User: What is the starting design, and how does it sit on its target?

Reply: It is a 94-residue helical minibinder against a bacterial nitroreductase domain-containing protein.

Target: MELQQAIANRRSVKKFKRDMHIDDALLYQAIEKAADAPNHGMREPWRVVHVPKDRLGDMSKDISKFAFPNELDKQQCHYDAVTKLGGMLLLILKTDPRQRQNDENYFAFGAYAQNLMLLLYEAGIGTCWKSPLYIYDPKVRKTLGIKKDEVLAGFLYLTDLEEDMPKAPRKNRNLITLY

Starting binder: QNNESSFSKSEIKEIIALLEKLIEILENGGGNDEEIIDIIVEILKYLFKSGNKSEAFEEIKIDLFEIKEDIDDYSTEEILEVAKEFLDMLEKQQ

Computed backbone of the complex, before any changes:
């Protein structure tokens, strides 16, 4: 697949067929190859937790009582939504107490995540990076094994590729100026 | 099986009014996220009450729930698509 074609055509897949089987070998190869992302100090400030399809229901039950306390209908809706995926990745960023290094870690993480999504697209795996507000909830973080020097950057939903809608057009037209 | 189309006629009219308000806001420049979320939450109250629905209504419920939970990741065009799809489904039932 041509690089420019992948960058142009990869999009967040938000309407799932919800019956895709994910080949773990292809998935893990993409996770490992994405680590070629540039990162200052070679801190490699990323880790990934794979929630395979048969564990999505368990993960939903474990976190939704904290994400939606006393809201059983929302807990069930979360379960119904995520169990239709082919799998999920927890995207986890390592922080640094020094502000400059922490900023550099976020930049490196963005490069890693984009590499990952492009590699998964090339492998025929649709992705959507979700970052709902409950990723910051202390009980959700603890349940998912997020350490105090880490950020849960979100969930990467894994599903079939759906190409029924083009990307939103980019609106920043004046991104280049001459010195 | 008995819950395939469980909205009453008054409920359909109320949901259509909420959807038309949402579509108007989105077409007129997108509004703010809190206003969009508030309307989606009102729509979801109807979808949660109705119990087991057709597969198409369940997909709409999941779509709106995902939008509400992570609105910063959705363009106005993506939210509009879901809103217009649901409006079309409801208008065909009148």
């Amino acid at each position: 697949m041509e690089l420019q074609q992948a960058i142009a055509n990869r999009r967040s897949v938000k309407k799932f067929k919800r019956d895709m089987h994910i080949d773990d070998a292809l998935l893990y190869q993409a996770i490992e190859k994405a680590a070629d992302a540039p990162n200052h100090g070679m801190r490699e400030p990323w880790r990934v937790v794979h929630v395979p399809k048969d564990r999505l229901g368990d993960m939903s039950k474990d976190i939704s009582k904290f994400a939606f306390p006393n809201e059983l209908d929302k807990q069930q809706c979360h379960y119904d939504a995520v169990t239709k995926l082919g799998g999920m990745l927890l995207l986890i960023l390592k922080t640094d107490p020094r502000q400059r290094q922490n900023d550099e870690n976020y930049f490196a993480f963005g490069a890693y995540a984009q590499n990952l999504m492009l590699l998964l697209y090339e492998a025929g795996i649709g992705t959507c990076w979700k970052s709902p507000l409950y990723i910051y909830d202390p009980k959700v973080r603890k349940t998912l094994g997020i350490k105090k020097d880490e950020v849960l950057a979100g969930f990467l939903y894994l599903t079939d590729l759906e190409e029924d809608m083009p990307k939103a057009p980019r609106k920043n037209r004046n991104l280049i100026t001459l010195y | 099986q008995n819950n395939e189309s469980s909205f009453s006629k008054s409920e359909i009219k109320e949901i259509i009014a909420l959807l038309e308000k949402l579509i108007e806001i989105l077409e007129n420049g997108g509004g703010n996220d809190e206003e969009i979320i508030d309307i989606i939450v009102e729509i979801l109250k109807y979808l949660f009450k109705s119990g087991n629905k057709s597969e198409a209504f369940e997909e709409i419920k999941i779509d709106l729930f995902e939008i509400k939970e992570d609105i910063d990741d959705y363009s106005t065009e993506e939210i509009l698509e879901v809103a217009k799809e649901f409006l079309d489904m409801l208008e065909k039932q009148q």

All structures and changes in binding discussed here are computed, and none is confirmed by measurement.

The binder's third helix lies across the target, with F65 against target F68, K74, C77 and H78, and I62 against A81 and K84. Acidic residues in that helix and the fourth face target R11, K14, K15 and K130. Each mutant is compared with its parent, the best design so far.

User: Does the F48I, E69K mutant hold the target more tightly?

Reply: Seemingly not; its predicted grip loosens greatly. In the parent, F48 on the second helix rests against target D73, K74 and C77, and E69 on the third meets target F68. The mutant has no reliable placement. Losing an aromatic ring could hurt, as could adding a positive charge near a lysine-rich surface, but the effects cannot be separated.

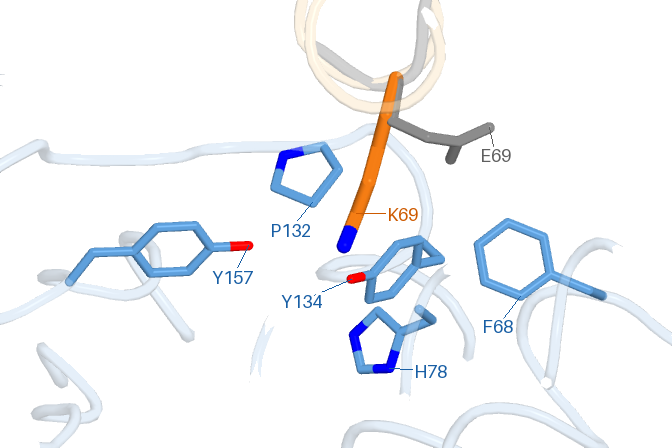
E69K, laid onto the parent's pose near target F68, H78 and P132, with the old side chain gray, the new one orange and target residues blue. Only one of the repeated predictions is pictured each time, with dashes for its possible hydrogen bonds; the text follows the consensus of the predictions, so the two can differ.

User: Is K21E with E59D worth synthesizing for tighter binding?

Reply: Likely yes, as predicted binding improves. Binder position 21, on the first helix, stays off the interface. E59 only grazes target R18, whereas the shorter D59 forms salt bridges with R18 and K84. Nearby contacts shift too, with binder E81 reaching target M165 and F48 leaving K74. The new bridges are a plausible cause, though neither mutation is tested alone. This becomes the parent.

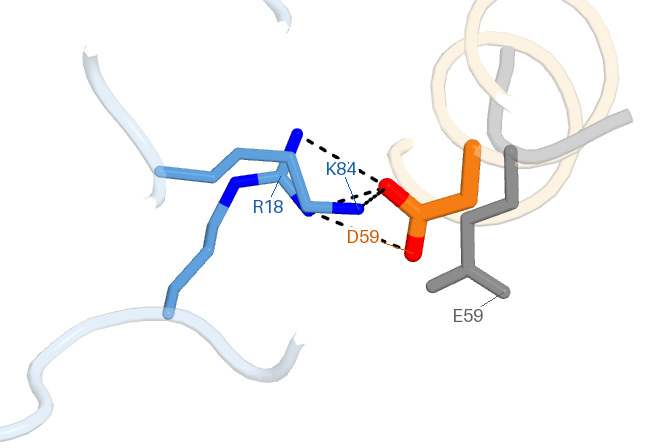
E59D with target R18 and K84.

User: What would you expect E55S, D63H and Y74L to do to binding strength?

Reply: Probably weaken it severely. In the parent, E55 pairs with target R18 and D63 with K15, while the loop residue Y74 leans on K14 and hydrogen bonds to K130. The replacements lack those charges and the hydroxyl-bearing ring, and the binding position becomes uncertain. No single mutation can be blamed.

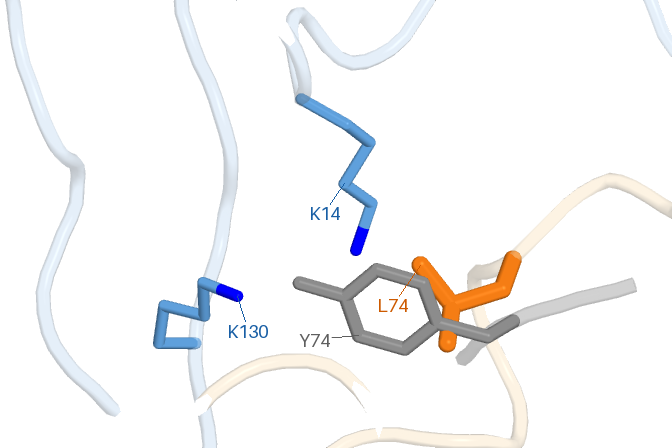
Y74L with target K14 and K130.

User: Do G30N and E55K undermine what the parent does well?

Reply: Yes, the prediction is weaker binding. Binder loop position 30 makes no lasting contact either way. Reversing the charge at 55 trades a salt bridge with target R18 for a lysine close to target K84, and D59 also loses R18. Repulsion is a reasonable inference, though G30N could contribute.

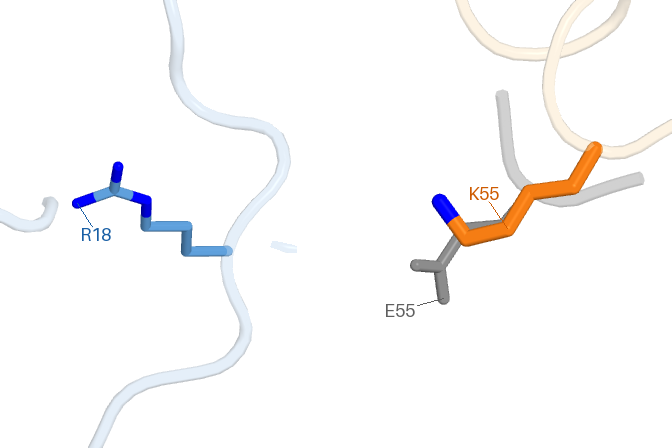
E55K with target R18.

User: Does E69I give a tighter hold?

Reply: Apparently not; the modelled hold loosens. Binder E69 lies against target F68, and isoleucine might seem a natural partner for that ring. Yet the mutant settles into no dependable pose, so the contacts offer no explanation.

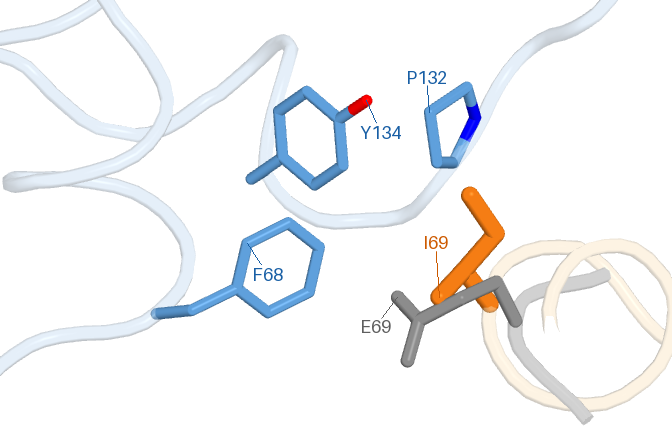
E69I with target F68, P132 and Y134.

User: Is I62L worth making?

Reply: No, it is predicted to bind worse. Binder I62 sits against target D80, A81 and K84, and leucine keeps these while also reaching C77. The contacts alone do not explain the drop, although the different branching may fit less comfortably.

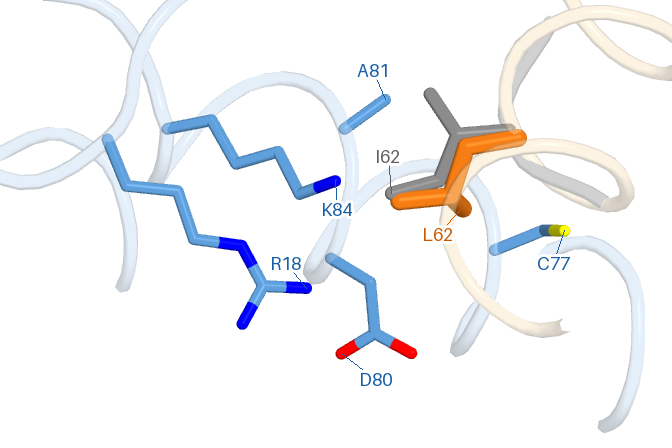
I62L with target C77, D80, A81 and K84.

User: What should D73N do to binding?

Reply: Probably strengthen it. This binder loop residue keeps its backbone hydrogen bond to target K14 and adds one to the backbone of W129. Asparagine's amide can donate a hydrogen bond, which aspartate's carboxylate cannot, and that may explain the gain. Binder F48 also regains target K74, and E66 regains Y157. D73N is carried forward.

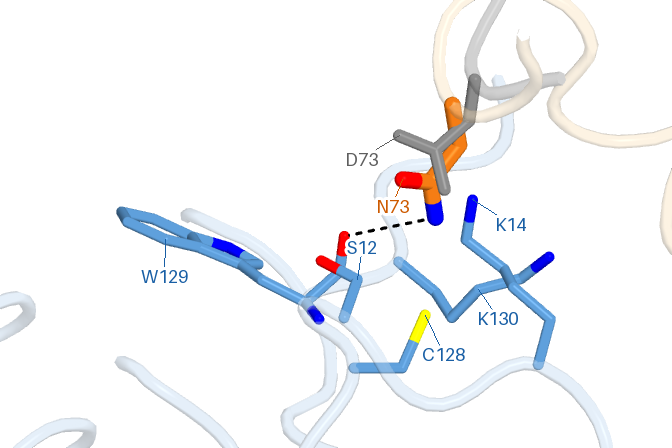
D73N with target K14, W129 and K130.

User: Do V41E, D63E and E69I together undermine the parent?

Reply: No, they are predicted to build on it. On the binder's second helix, V41 has no steady partner, but E41 forms a salt bridge with target K74. D63 now only brushes K15, and the longer E63 bridges to it. I69 keeps target F68 and adds P132, both suited to a nonpolar side chain. Since E69I alone fares worse in an earlier parent, it may depend on its surroundings or simply be carried by the other mutations. All three enter the parent.

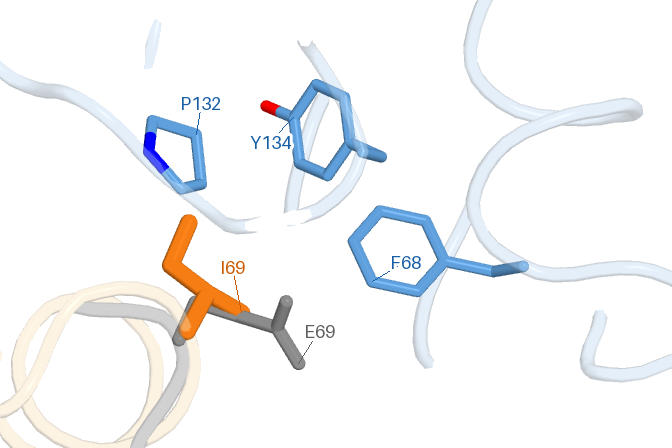
E69I with target F68, P132 and Y134.

User: Does the E55G, I62P, E81I mutant grip more tightly?

Reply: Seemingly not; its computed grip is far looser. Binder G55 gives up the salt bridge to target R18, and D59 loses R18 too. P62 retains A81 but not D80, while position 81, on the fourth helix, moves from target M165 to P166. Glycine and especially proline destabilize helices, so the third helix may be disturbed.

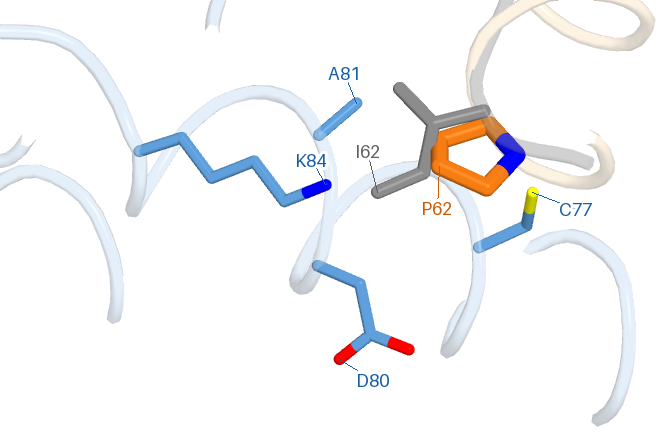
I62P with target D80, A81 and K84.

User: Would N52S with E58Q be worth synthesizing?

Reply: Probably not; predicted binding looks unchanged. Binder loop position 52 stays clear of the target. E58 sits near the like-charged target D80, and glutamine removes that pairing without finding a new partner. The repulsion seems to cost little, and the parent stays.

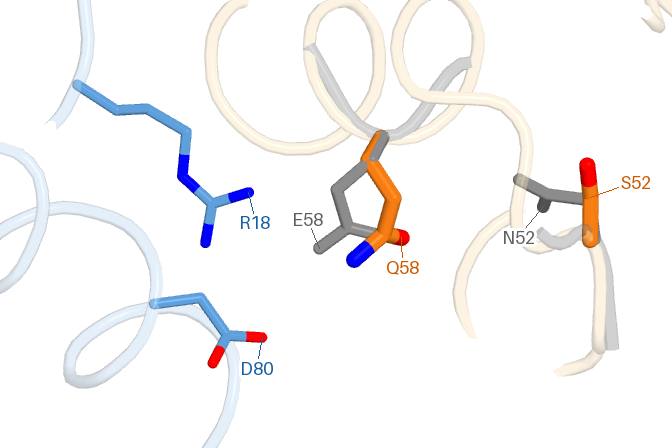
E58Q and N52S, with target R18 and D80.

User: What do you expect from L47M, E58H and I62L?

Reply: Probably no real change in binding. Binder position 47, on the second helix, remains out of contact. H58 replaces the like-charge pairing by resting on and hydrogen bonding to target D80. L62 gains C77 and K84 but leaves A81. Meanwhile binder E55 loses its bridge to R18, and N73 its bond to W129. Gains and losses may cancel, and the parent is kept.

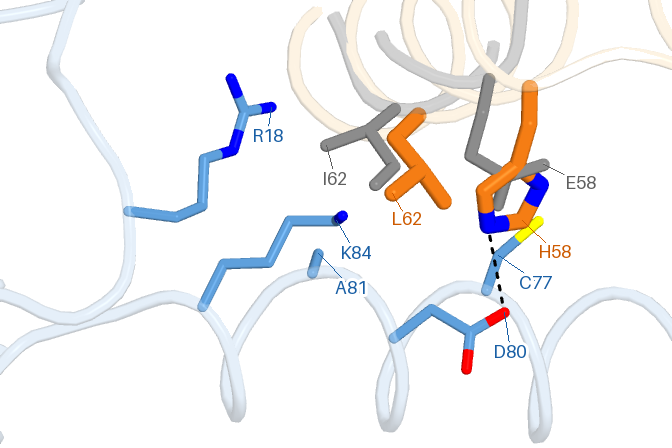
I62L and E58H, with target C77, D80, A81 and K84.

User: Does I62Q undermine the parent?

Reply: Yes, binding is expected to weaken. Glutamine hydrogen bonds to target K84 but gives up isoleucine's fit against D80 and A81, and binder K61 slips off C77. Given the leucine and proline mutants as well, this spot seems to favor isoleucine's particular nonpolar shape.

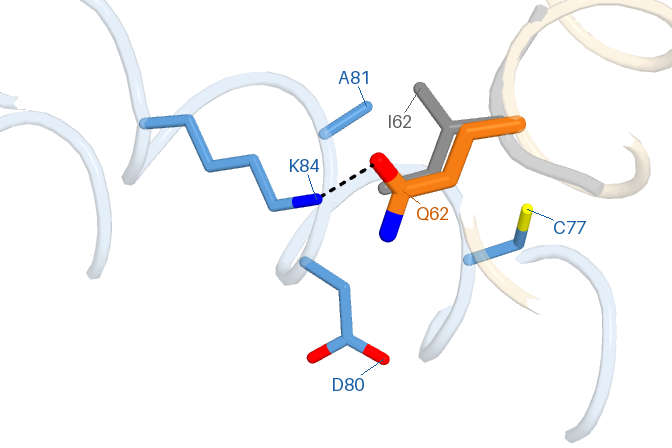
I62Q with target D80, A81 and K84.

User: Does F65R hold on more tightly?

Reply: Seemingly not; the predicted hold is much weaker. Binder F65 nestles among target F68, K74, C77 and H78, and with arginine there the binder has no convincing placement. The ring likely anchors the interface, whereas arginine puts a flexible, positive side chain into a largely nonpolar site beside a lysine.

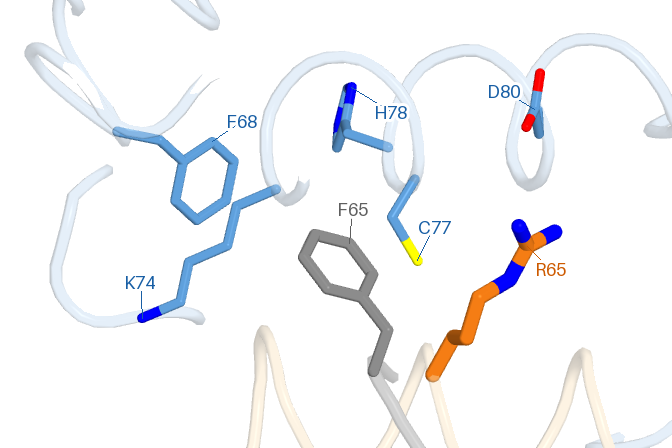
F65R with target F68, K74, C77 and H78.

User: Is N28A worth making?

Reply: Probably not; modelled binding is about the same, so the parent stands. This position on the binder's first helix touches the target neither before nor after. Binder E55 and D59 nevertheless lose their bridges to target R18, and D59 its bridge to K84, which suggests these pairings are changeable and not essential.

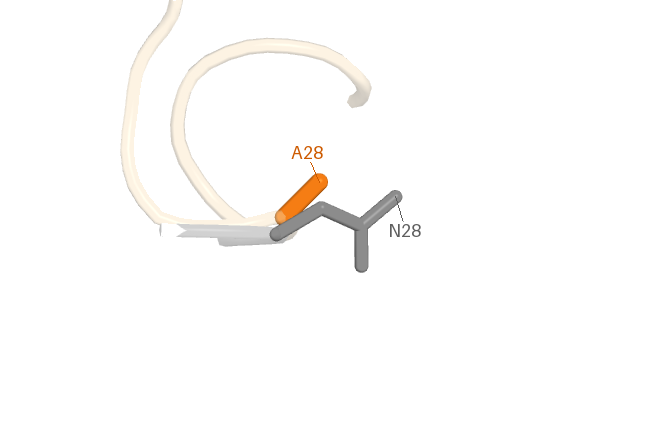
N28A, with no target residue near enough to be drawn.

User: What would E55L, E66D and D70E do to binding?

Reply: Probably weaken it. Binder L55 only skims target R18, losing the salt bridge. E66 bridges to target K130 and hydrogen bonds to Y157, but the shorter D66 keeps neither bond. In the loop, E70 stays against K130, S131 and P132 and adds a hydrogen bond to S131, yet loses the bridge to K130. Binder I69 also leaves P132, and N73 leaves W129. Side-chain length may matter around K130, though no mutation is isolated.

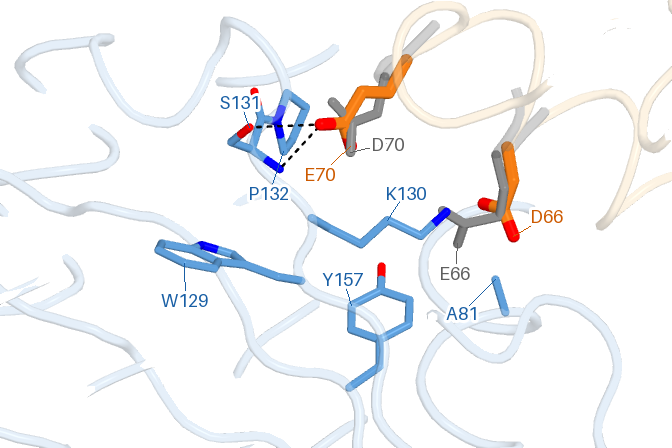
D70E and E66D, with target K130, S131, P132 and Y157.

User: Which design is best overall?

Reply: The one carrying K21E, V41E, E59D, D63E, E69I and D73N. It is predicted to bind far better than the start, with a confidently modelled interface.

Final binder: QNNESSFSKSEIKEIIALLEELIEILENGGGNDEEIIDIIEEILKYLFKSGNKSEAFEDIKIELFEIKIDIDNYSTEEILEVAKEFLDMLEKQQ

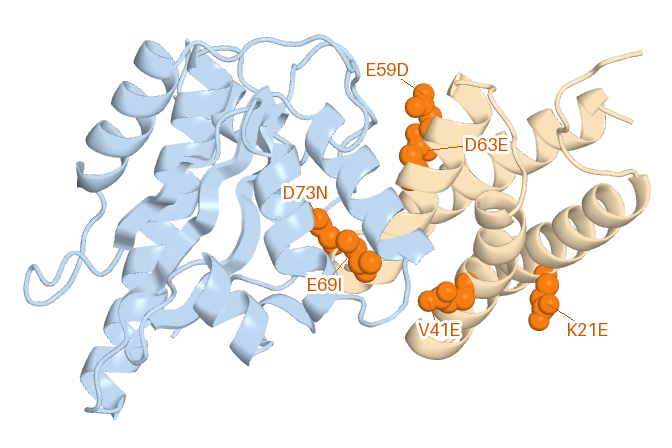
The final complex, with the target pale blue, the binder pale orange and side chains that differ from the start as orange spheres.

User: So what does this target want from a binder?

Reply: The predictions favor a nonpolar center, with the binder's aromatic F65 among target F68, K74, C77 and H78, and I62 against D80 and A81. F48 adds a ring alongside, while I69 has only mixed support.

Around that center they favor acidic side chains facing the target's positive ones: binder E41 to K74, E63 and E85 to K15, E78 to R11 and K14, and E66 and D70 to K130. E55 and D59 face R18, though their bridges seem more dispensable. In the loop, they favor an amide at binder 73 for the backbone of target W129, beside Y74, whose hydroxyl can reach K130. Most of these acids, like F48 and Y74, are never varied alone, so their individual worth is less certain.

The predictions argue against arginine at binder 65 and leucine or glutamine at 62. From combined mutants, they also caution against lysine at 55 or 69, glycine or proline in the third helix, and swapping the lengths of the acids at 66 and 70.